The binder covered a mostly helical surface of the phage gp6-like head-tail connector protein from Peptostreptococcaceae, where aromatic and aliphatic side chains lie beside charged and polar ones. The binder was a nanobody of 118 residues. All structures and binding outcomes below were computed predictions, and none was measured experimentally.

Target sequence: MLDRIKDFIKFLGYKIKDVDNSLIDYILGNETDRLKNDINQTEIPEKLEFLLIERVVSAFFNMKISTNSLGDDFSFEESVKLIKMGDTSYDFGDVSSQKDMFVNYINSLGKGSDYICYRKFKW

Starting nanobody: QVQLVESGGGLVQAGGSLRLSCAASGSTSRLYSMGWYRQAPGKERELVAAISTLSGPTYYADSVKGRFTISRDNAKNTVYLQMNSLKPEDTAVYYCAARGARGNYEYWGQGTQVTVSS

Modelled complex:
Amino acid sequence: MLDRIKDFIKFLGYKIKDVDNSLIDYILGNETDRLKNDINQTEIPEKLEFLLIERVVSAFFNMKISTNSLGDDFSFEESVKLIKMGDTSYDFGDVSSQKDMFVNYINSLGKGSDYICYRKFKW
Amino acid sequence: QVQLVESGGGLVQAGGSLRLSCAASGSTSRLYSMGWYRQAPGKERELVAAISTLSGPTYYADSVKGRFTISRDNAKNTVYLQMNSLKPEDTAVYYCAARGARGNYEYWGQGTQVTVSS
């Protein structure tokens, strides 16, 4: 689970630092509890593991963006290029900035049964 | 609806200690984490420490590791931040925040001022 989350974060162009590991663990714990409550189950079915991964990645980037802690080596432009290469059918909408394109993508993760974006990245 | 009330801020000399408290009230059964952000004038808001309400690990920013300790009293729905070895750069408004059912930090306190004099 954790390795798949980190692979998705790296795919989006973020270089994971040692200090990020505790944040990712913290988010995974929270999102696991939240998804269990959403589905009213004590365990996460294997079929929903992609949804959990998407929710963790979304929360991770939202926290980094809200605290401006993505770092100088992160580029919204490069991440959007990587997303476009991995998901040629994803519609970024009518937005003019690379940051807004990235934010729209991140906020689309973990929304219901949208497995298409997840599967297209070929983990 | 959830309300968060911070207390324990104040003025302290460098090297001193403060303990912040954040009491949660209202519909608290769907809170999944609580934590502390801080914001100094002219700077971005920074997540300082966070703790899960059920299970899972704590989080600390590198700038406070070894000096700050977050803890939770589940019976009181209260989170504490023990701040030791305070430095002038810890001067900020400290905000309690909680993650609810929607997954983002959706509840915020009004903030408490911490000032560390040199």

Numbering runs sequentially along each chain and follows no antibody scheme. Each round edited the parent, the best design up to that point, in its binding loops (CDR1, CDR2 and CDR3).

## Round 1

Swapping in Leu54→Lys and Arg102→His gave a stronger predicted binder. In CDR2, Lys54 lay against target Asp33 as leucine had, but brought a positive charge that plausibly suited this acid. In CDR3, Arg102 had grazed target Arg34, whereas His102 grazed both Arg34 and Lys111, perhaps with less repulsion. Binder Gly56 also gained a backbone hydrogen bond to target Asp33. Neither edit was isolated, and both were carried forward.

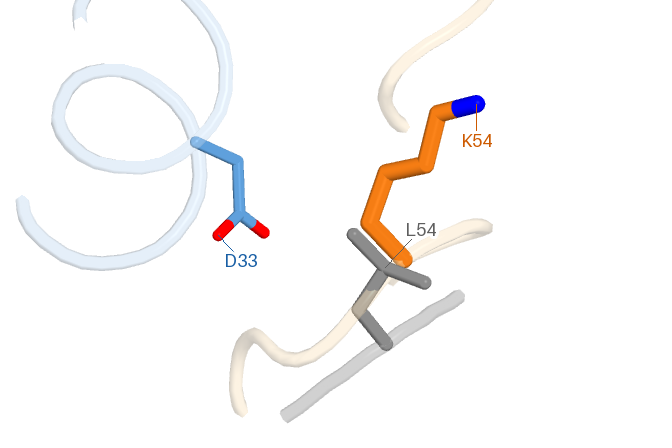
Leu54→Lys is shown with the old side chain in gray, the new one in orange and target Asp33 in blue. Each close-up shows one of several predicted models, with close polar atoms joined by dashes; the discussion ignores those that don't recur across predictions.

## Round 2

Set against the parent, Thr53→Ile was predicted to be far weaker. Thr53 in CDR2 had no steady target contact, yet the variant could not be placed reliably. The contacts did not explain this result.

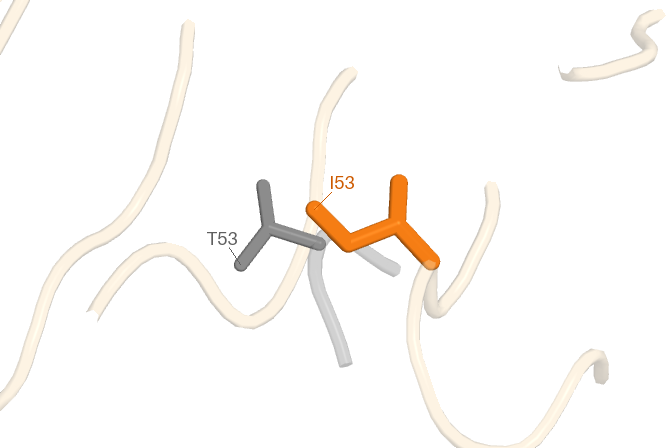
Thr53→Ile is shown with no target residue close enough to draw.

## Round 3

With Ala50→Phe and Lys54→His, modelled binding got much worse. These CDR2 residues had rested against target Tyr26 and Asp33, respectively, and no dependable binding arrangement remained. Phenylalanine may have crowded the tyrosine, or the largely neutral histidine may have suited the acid less well.

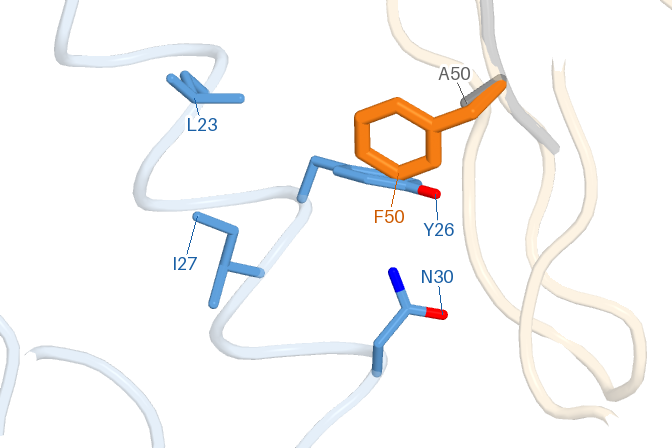
Ala50→Phe is overlaid on the parent's pose beside target Leu23, Tyr26, Ile27 and Asn30.

## Round 4

Compared with the parent, the variant carrying Thr28→Ile and Thr53→Ile ranked far lower for predicted binding. Neither Thr28 in CDR1 nor Thr53 had consistently touched the target, and the variant's placement was uncertain. Thr53→Ile alone had already caused a large loss, so the effect of Thr28→Ile remained unknown.

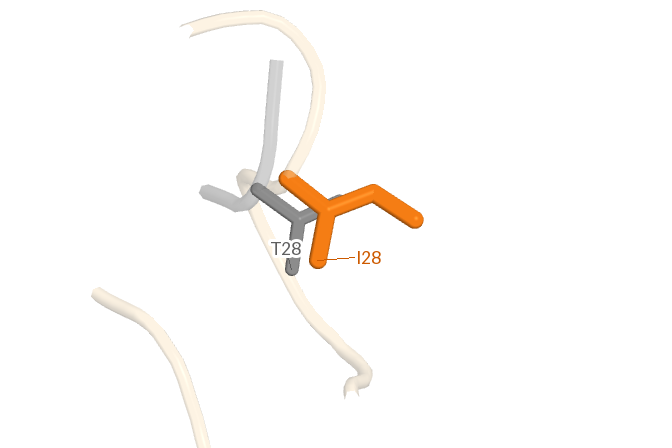
Thr28→Ile is shown with no target residue within drawing distance.

## Round 5

Gly56→Asp with Arg99→Lys produced a large gain in predicted affinity. In CDR3, Lys99 kept arginine's salt bridge to target Glu31 and added packing and a hydrogen bond with target Asn30. In CDR2, Asp56 lost glycine's backbone hydrogen bond to target Asp33 and made no lasting contact.

Elsewhere, binder Ile51 and Ser52 gained backbone hydrogen bonds to target Tyr26, and binder Leu47 settled against target Met63. Binder Ser55 lost its backbone hydrogen bond to target Asp33, and binder Tyr105 its hydrogen bond to target Tyr26. The smaller lysine may have let the interface reseat, although either edit could have contributed. Both entered the parent.

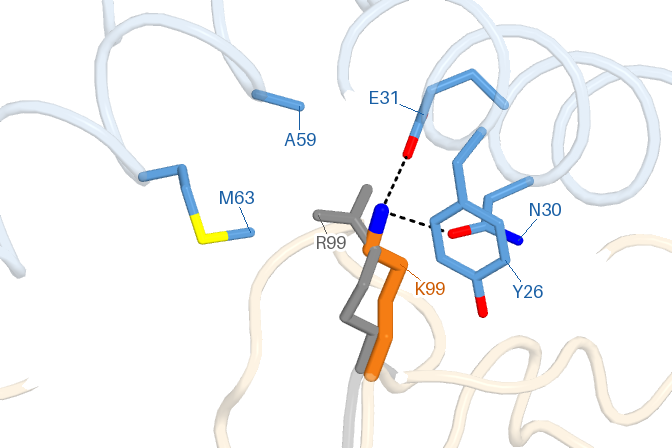
Arg99→Lys is shown among target Tyr26, Asn30, Glu31, Ala59 and Met63.

## Round 6

With Ser33→Arg and Gly103→Ala, predicted engagement faded sharply, leaving no credible pose. Ser33 in CDR1 had packed against and hydrogen-bonded to target Tyr26, while Gly103 in CDR3 had brushed target Glu31, Arg34 and Ala59. Both edits added bulk where space may have been limited.

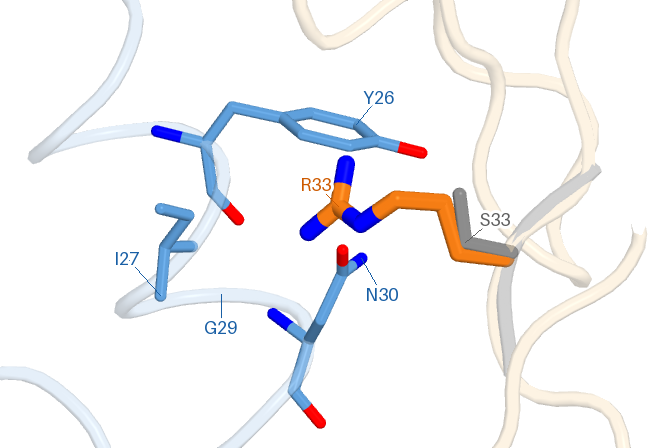
Ser33→Arg is overlaid on the parent's pose beside target Tyr26, Ile27, Gly29 and Asn30.

## Round 7

Introducing Thr53→Ile into the current parent left a far weaker predicted binder. Thr53 still had no regular target partner, and the variant again lacked a reliable placement. The threonine may have supported the shape of CDR2, though the contacts could not establish this.

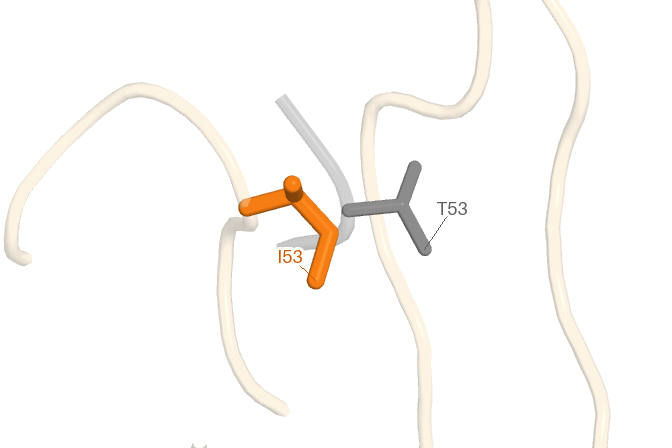
Thr53→Ile appears without target residues, none being near enough to draw.

## Round 8

Relative to the parent, the double reversion Lys54→Leu and Lys99→Arg was predicted to be weaker. Leu54 still lay against target Asp33. Arg99 kept the bonds to target Asn30 and Glu31 but packed against Met63 instead of Asn30, while binder Leu47 lost its contact with that methionine. Binder Tyr32 gained a backbone hydrogen bond to target Asn30 but lost packing with Asp33 and its hydrogen bond to Asn37. The result favored the lysines as a pair, possibly for charge and fit, and both stayed.

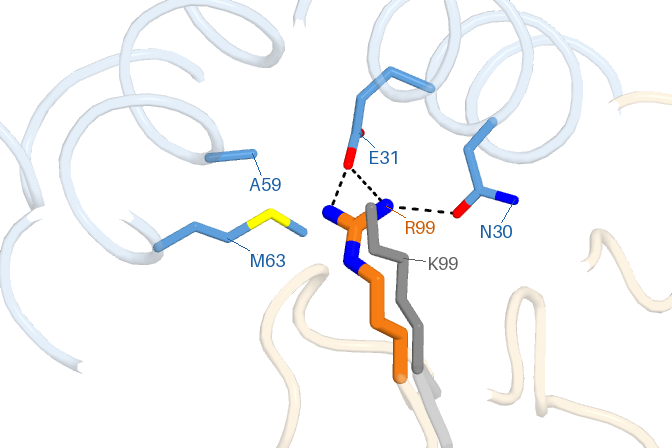
Lys99→Arg is shown with target Asn30, Glu31, Ala59 and Met63.

## Round 9

For Ser55→Gly with His102→Arg, computed binding got much worse. Glycine removed the serine's hydrogen bond to target Asp33. His102 had skimmed target Arg34, and Arg102 skimmed both Arg34 and Lys111, a potentially repulsive arrangement. Binder Glu44 and Lys99 also lost hydrogen bonds to target Asn68 and Asn30, respectively. The two edits' effects could not be separated.

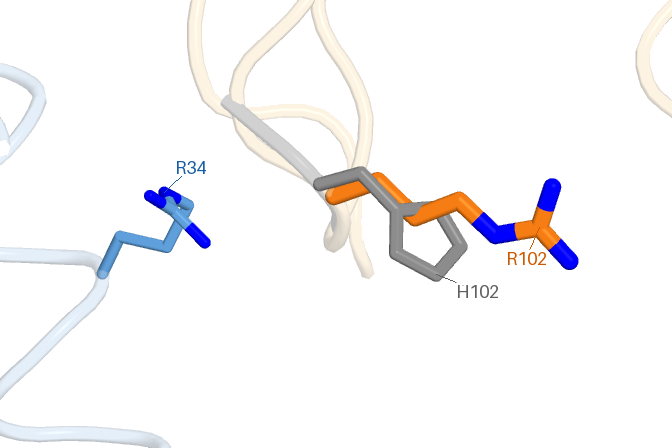
His102→Arg is shown beside target Arg34.

## Round 10

Benchmarked against the parent, the Ile51→Val and Tyr59→Leu variant ranked far lower for predicted binding and had no trustworthy pose. In CDR2, Ile51 had made a backbone hydrogen bond to target Tyr26, and Tyr59 had covered target Ser22, Leu23 and Tyr26. Leucine may have matched that patch less well than a flat ring, or valine may have shifted the backbone.

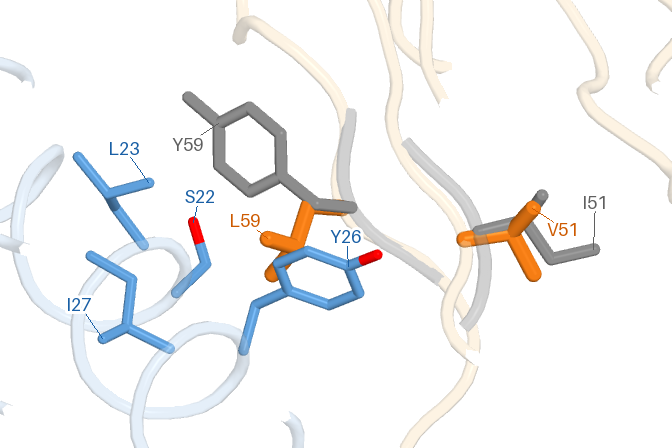
Tyr59→Leu and Ile51→Val are overlaid on the parent's pose near target Ser22, Leu23, Tyr26 and Ile27.

## Round 11

Thr58→Tyr with Tyr59→Trp brought a large loss in predicted affinity. Thr58 had only grazed target Tyr26, next to the patch under binder Tyr59, and the variant could not be positioned with confidence. The enlarged side chains may have fitted poorly against the helix, even though position 59 remained aromatic.

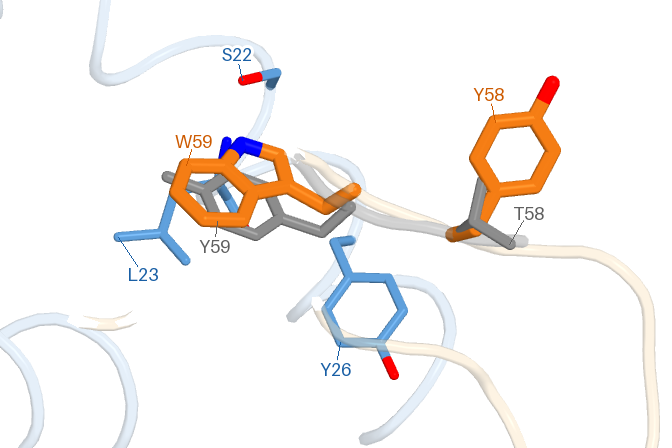
Tyr59→Trp and Thr58→Tyr are overlaid on the parent's pose near target Ser22, Leu23 and Tyr26.

## Round 12

After Ser55→Asp and Tyr59→Leu, expected engagement fell steeply, and the binding geometry was unresolved. Aspartate put a negative charge where serine had hydrogen-bonded to target Asp33, while leucine removed the ring covering target Ser22, Leu23 and Tyr26. Repulsion, lost packing or both could have been responsible.

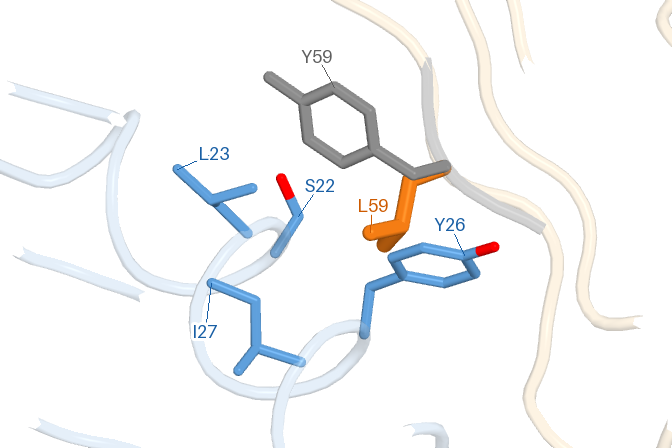
Tyr59→Leu is overlaid on the parent's pose beside target Ser22, Leu23, Tyr26 and Ile27.

## Round 13

Swapping Tyr32→Trp and Met34→Leu into CDR1 gave a weaker predicted binder. Trp32 retained packing against target Asp33, Arg34 and Asn37, but traded tyrosine's hydrogen bond to Asn37 for a backbone bond to target Asn30. Leu34 lost methionine's marginal contact with target Tyr26.

Binder Asn104 gained packing against target Asn62. However, binder Arg30 lost its salt bridge to target Asp38, and binder Lys54 and Asp62 no longer packed against target Asp33 and Val19, respectively. These scattered changes suggested that the edits had shifted the interface.

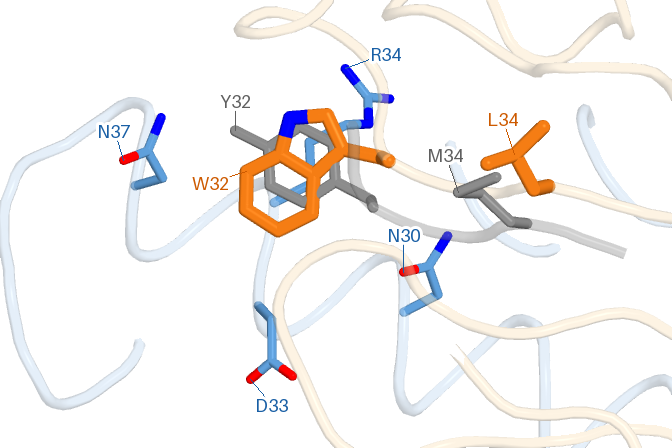
Tyr32→Trp and Met34→Leu are shown with target Asn30, Asp33, Arg34 and Asn37.

## Round 14

Against the parent, Ser52→Arg was computed to be far weaker, with no reliable bound arrangement. Ser52 had hydrogen-bonded to target Tyr26 through the backbone. Arginine could in principle make the same bond, so its bulk or charge probably hindered the approach of CDR2.

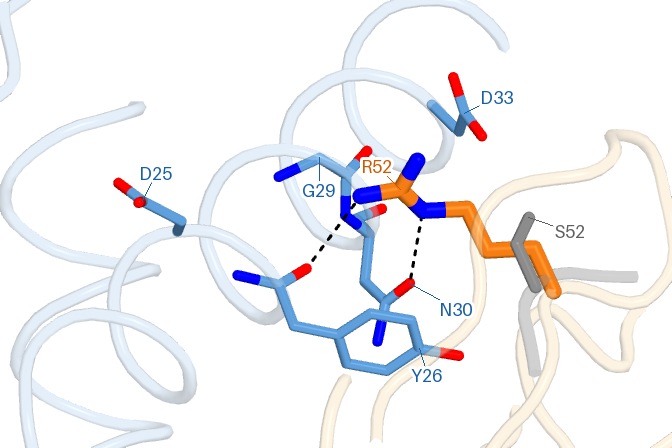
Ser52→Arg is shown with target Asp25, Tyr26, Gly29, Asn30 and Asp33.

## Round 15

With Pro57→Thr, modelled binding got better. Pro57 in CDR2 had packed against target Tyr26, whereas threonine only brushed it, and binder Ser55 lost its hydrogen bond to target Asp33. These contacts did not explain the gain, although removing proline's backbone constraint may have relaxed the loop. The edit was carried forward.

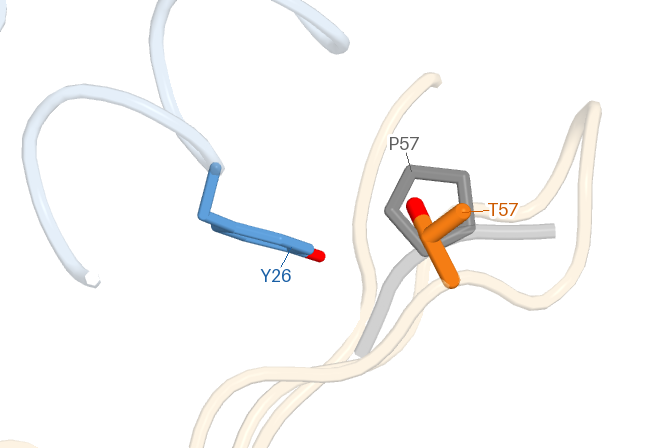
Pro57→Thr is shown beside target Tyr26.

## Round 16

Compared with the new parent, the Tyr32→Glu and Ser52→Tyr variant ranked far lower for predicted binding, and its placement was uncertain. Glutamate replaced a ring that had covered target Asp33, Arg34 and Asn37 and hydrogen-bonded to the last, possibly introducing repulsion from the aspartate. Tyr52, like arginine before it, may have crowded the backbone contact with target Tyr26.

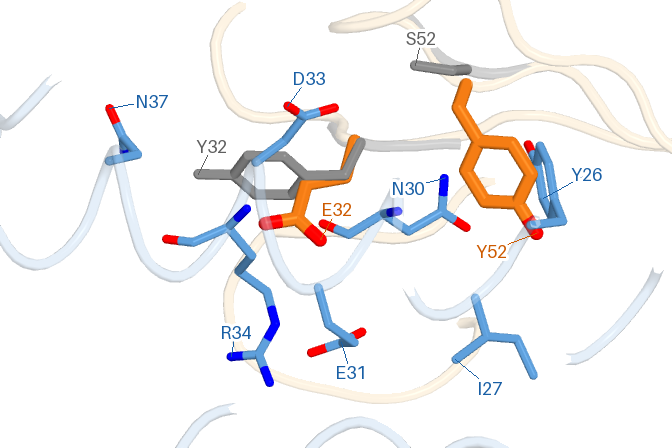
Ser52→Tyr and Tyr32→Glu are overlaid on the parent's pose near target residues including Tyr26, Asp33, Arg34 and Asn37.

## Round 17

Tyr59→Arg caused a large loss in predicted affinity and left no convincing pose. A flexible, charged chain was presumably a poor substitute for the ring lying across target Ser22, Leu23 and Tyr26. Unlike the earlier paired edits, this one tied the loss directly to binder position 59.

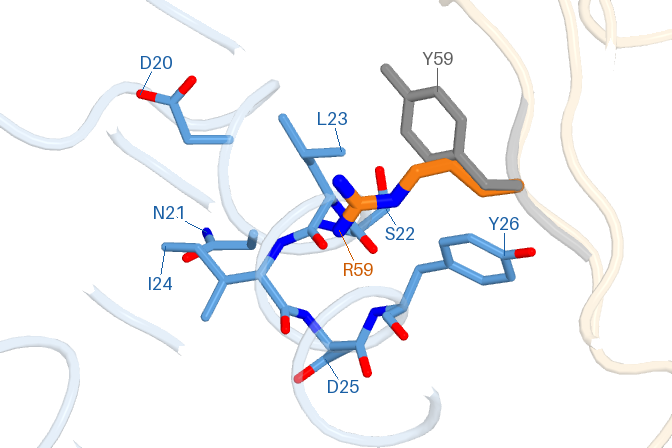
Tyr59→Arg is overlaid on the parent's pose beside target residues Asp20 through Tyr26.

## Round 18

With Gly100→Ser and Ala101→Leu, predicted engagement faded greatly, and the complex could not be modelled confidently. In CDR3, Gly100 had lightly touched target Arg34, and Ala101 had made a backbone hydrogen bond to it. Larger side chains may have disturbed the loop shape supporting that bond.

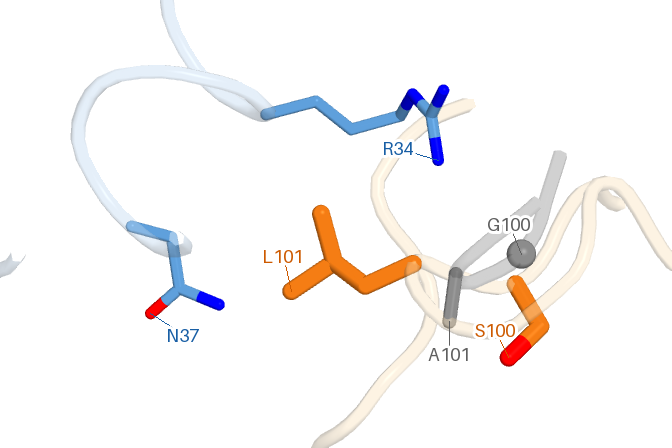
Ala101→Leu and Gly100→Ser are shown with target Arg34 and Asn37.

## Final design and target preferences

The best design came from round 15 and carried Leu54→Lys, Gly56→Asp, Pro57→Thr, Arg99→Lys and Arg102→His. Its predicted binding was far better than that of the starting nanobody, and its interface was modelled with confidence.

Final nanobody: QVQLVESGGGLVQAGGSLRLSCAASGSTSRLYSMGWYRQAPGKERELVAAISTKSDTTYYADSVKGRFTISRDNAKNTVYLQMNSLKPEDTAVYYCAAKGAHGNYEYWGQGTQVTVSS

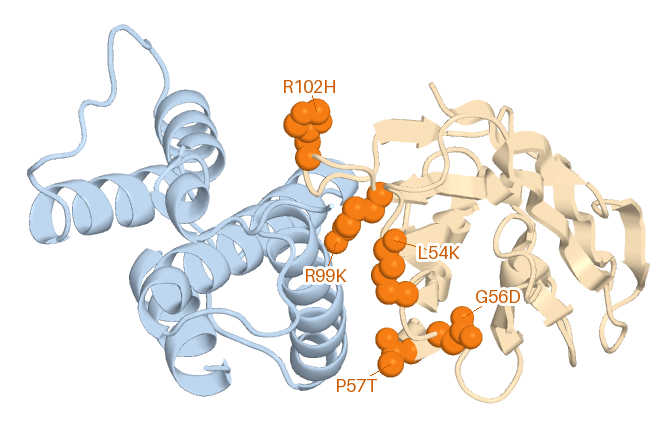
The final complex is shown with the target in pale blue, the binder in pale orange and side chains that differ from the start as orange spheres.

The predictions favored surrounding target Tyr26 with small side chains at binder positions 33, 50 and 52, backbone hydrogen bonds from 51 and 52, and tyrosine at 59. Along the polar stretch of the helix, they favored binder Tyr32 against target Asp33, Arg34 and Asn37, Lys54 beside target Asp33, and Lys99 at target Asn30 and Glu31. Near target Arg34, the preferred design had small residues at 100, 101 and 103 and histidine at 102. Framework residues Tyr37, Glu44, Leu47 and Asp62 extended the interface but were never varied.

Many of these preferences rested on paired edits and remained tentative, including the case against extra bulk at 33, 50, 100 and 101 and against glycine or aspartate at 55. The single edits gave the clearest guidance: the predictions favored threonine over proline at binder position 57, and avoiding isoleucine at 53 and arginine at 52 or 59.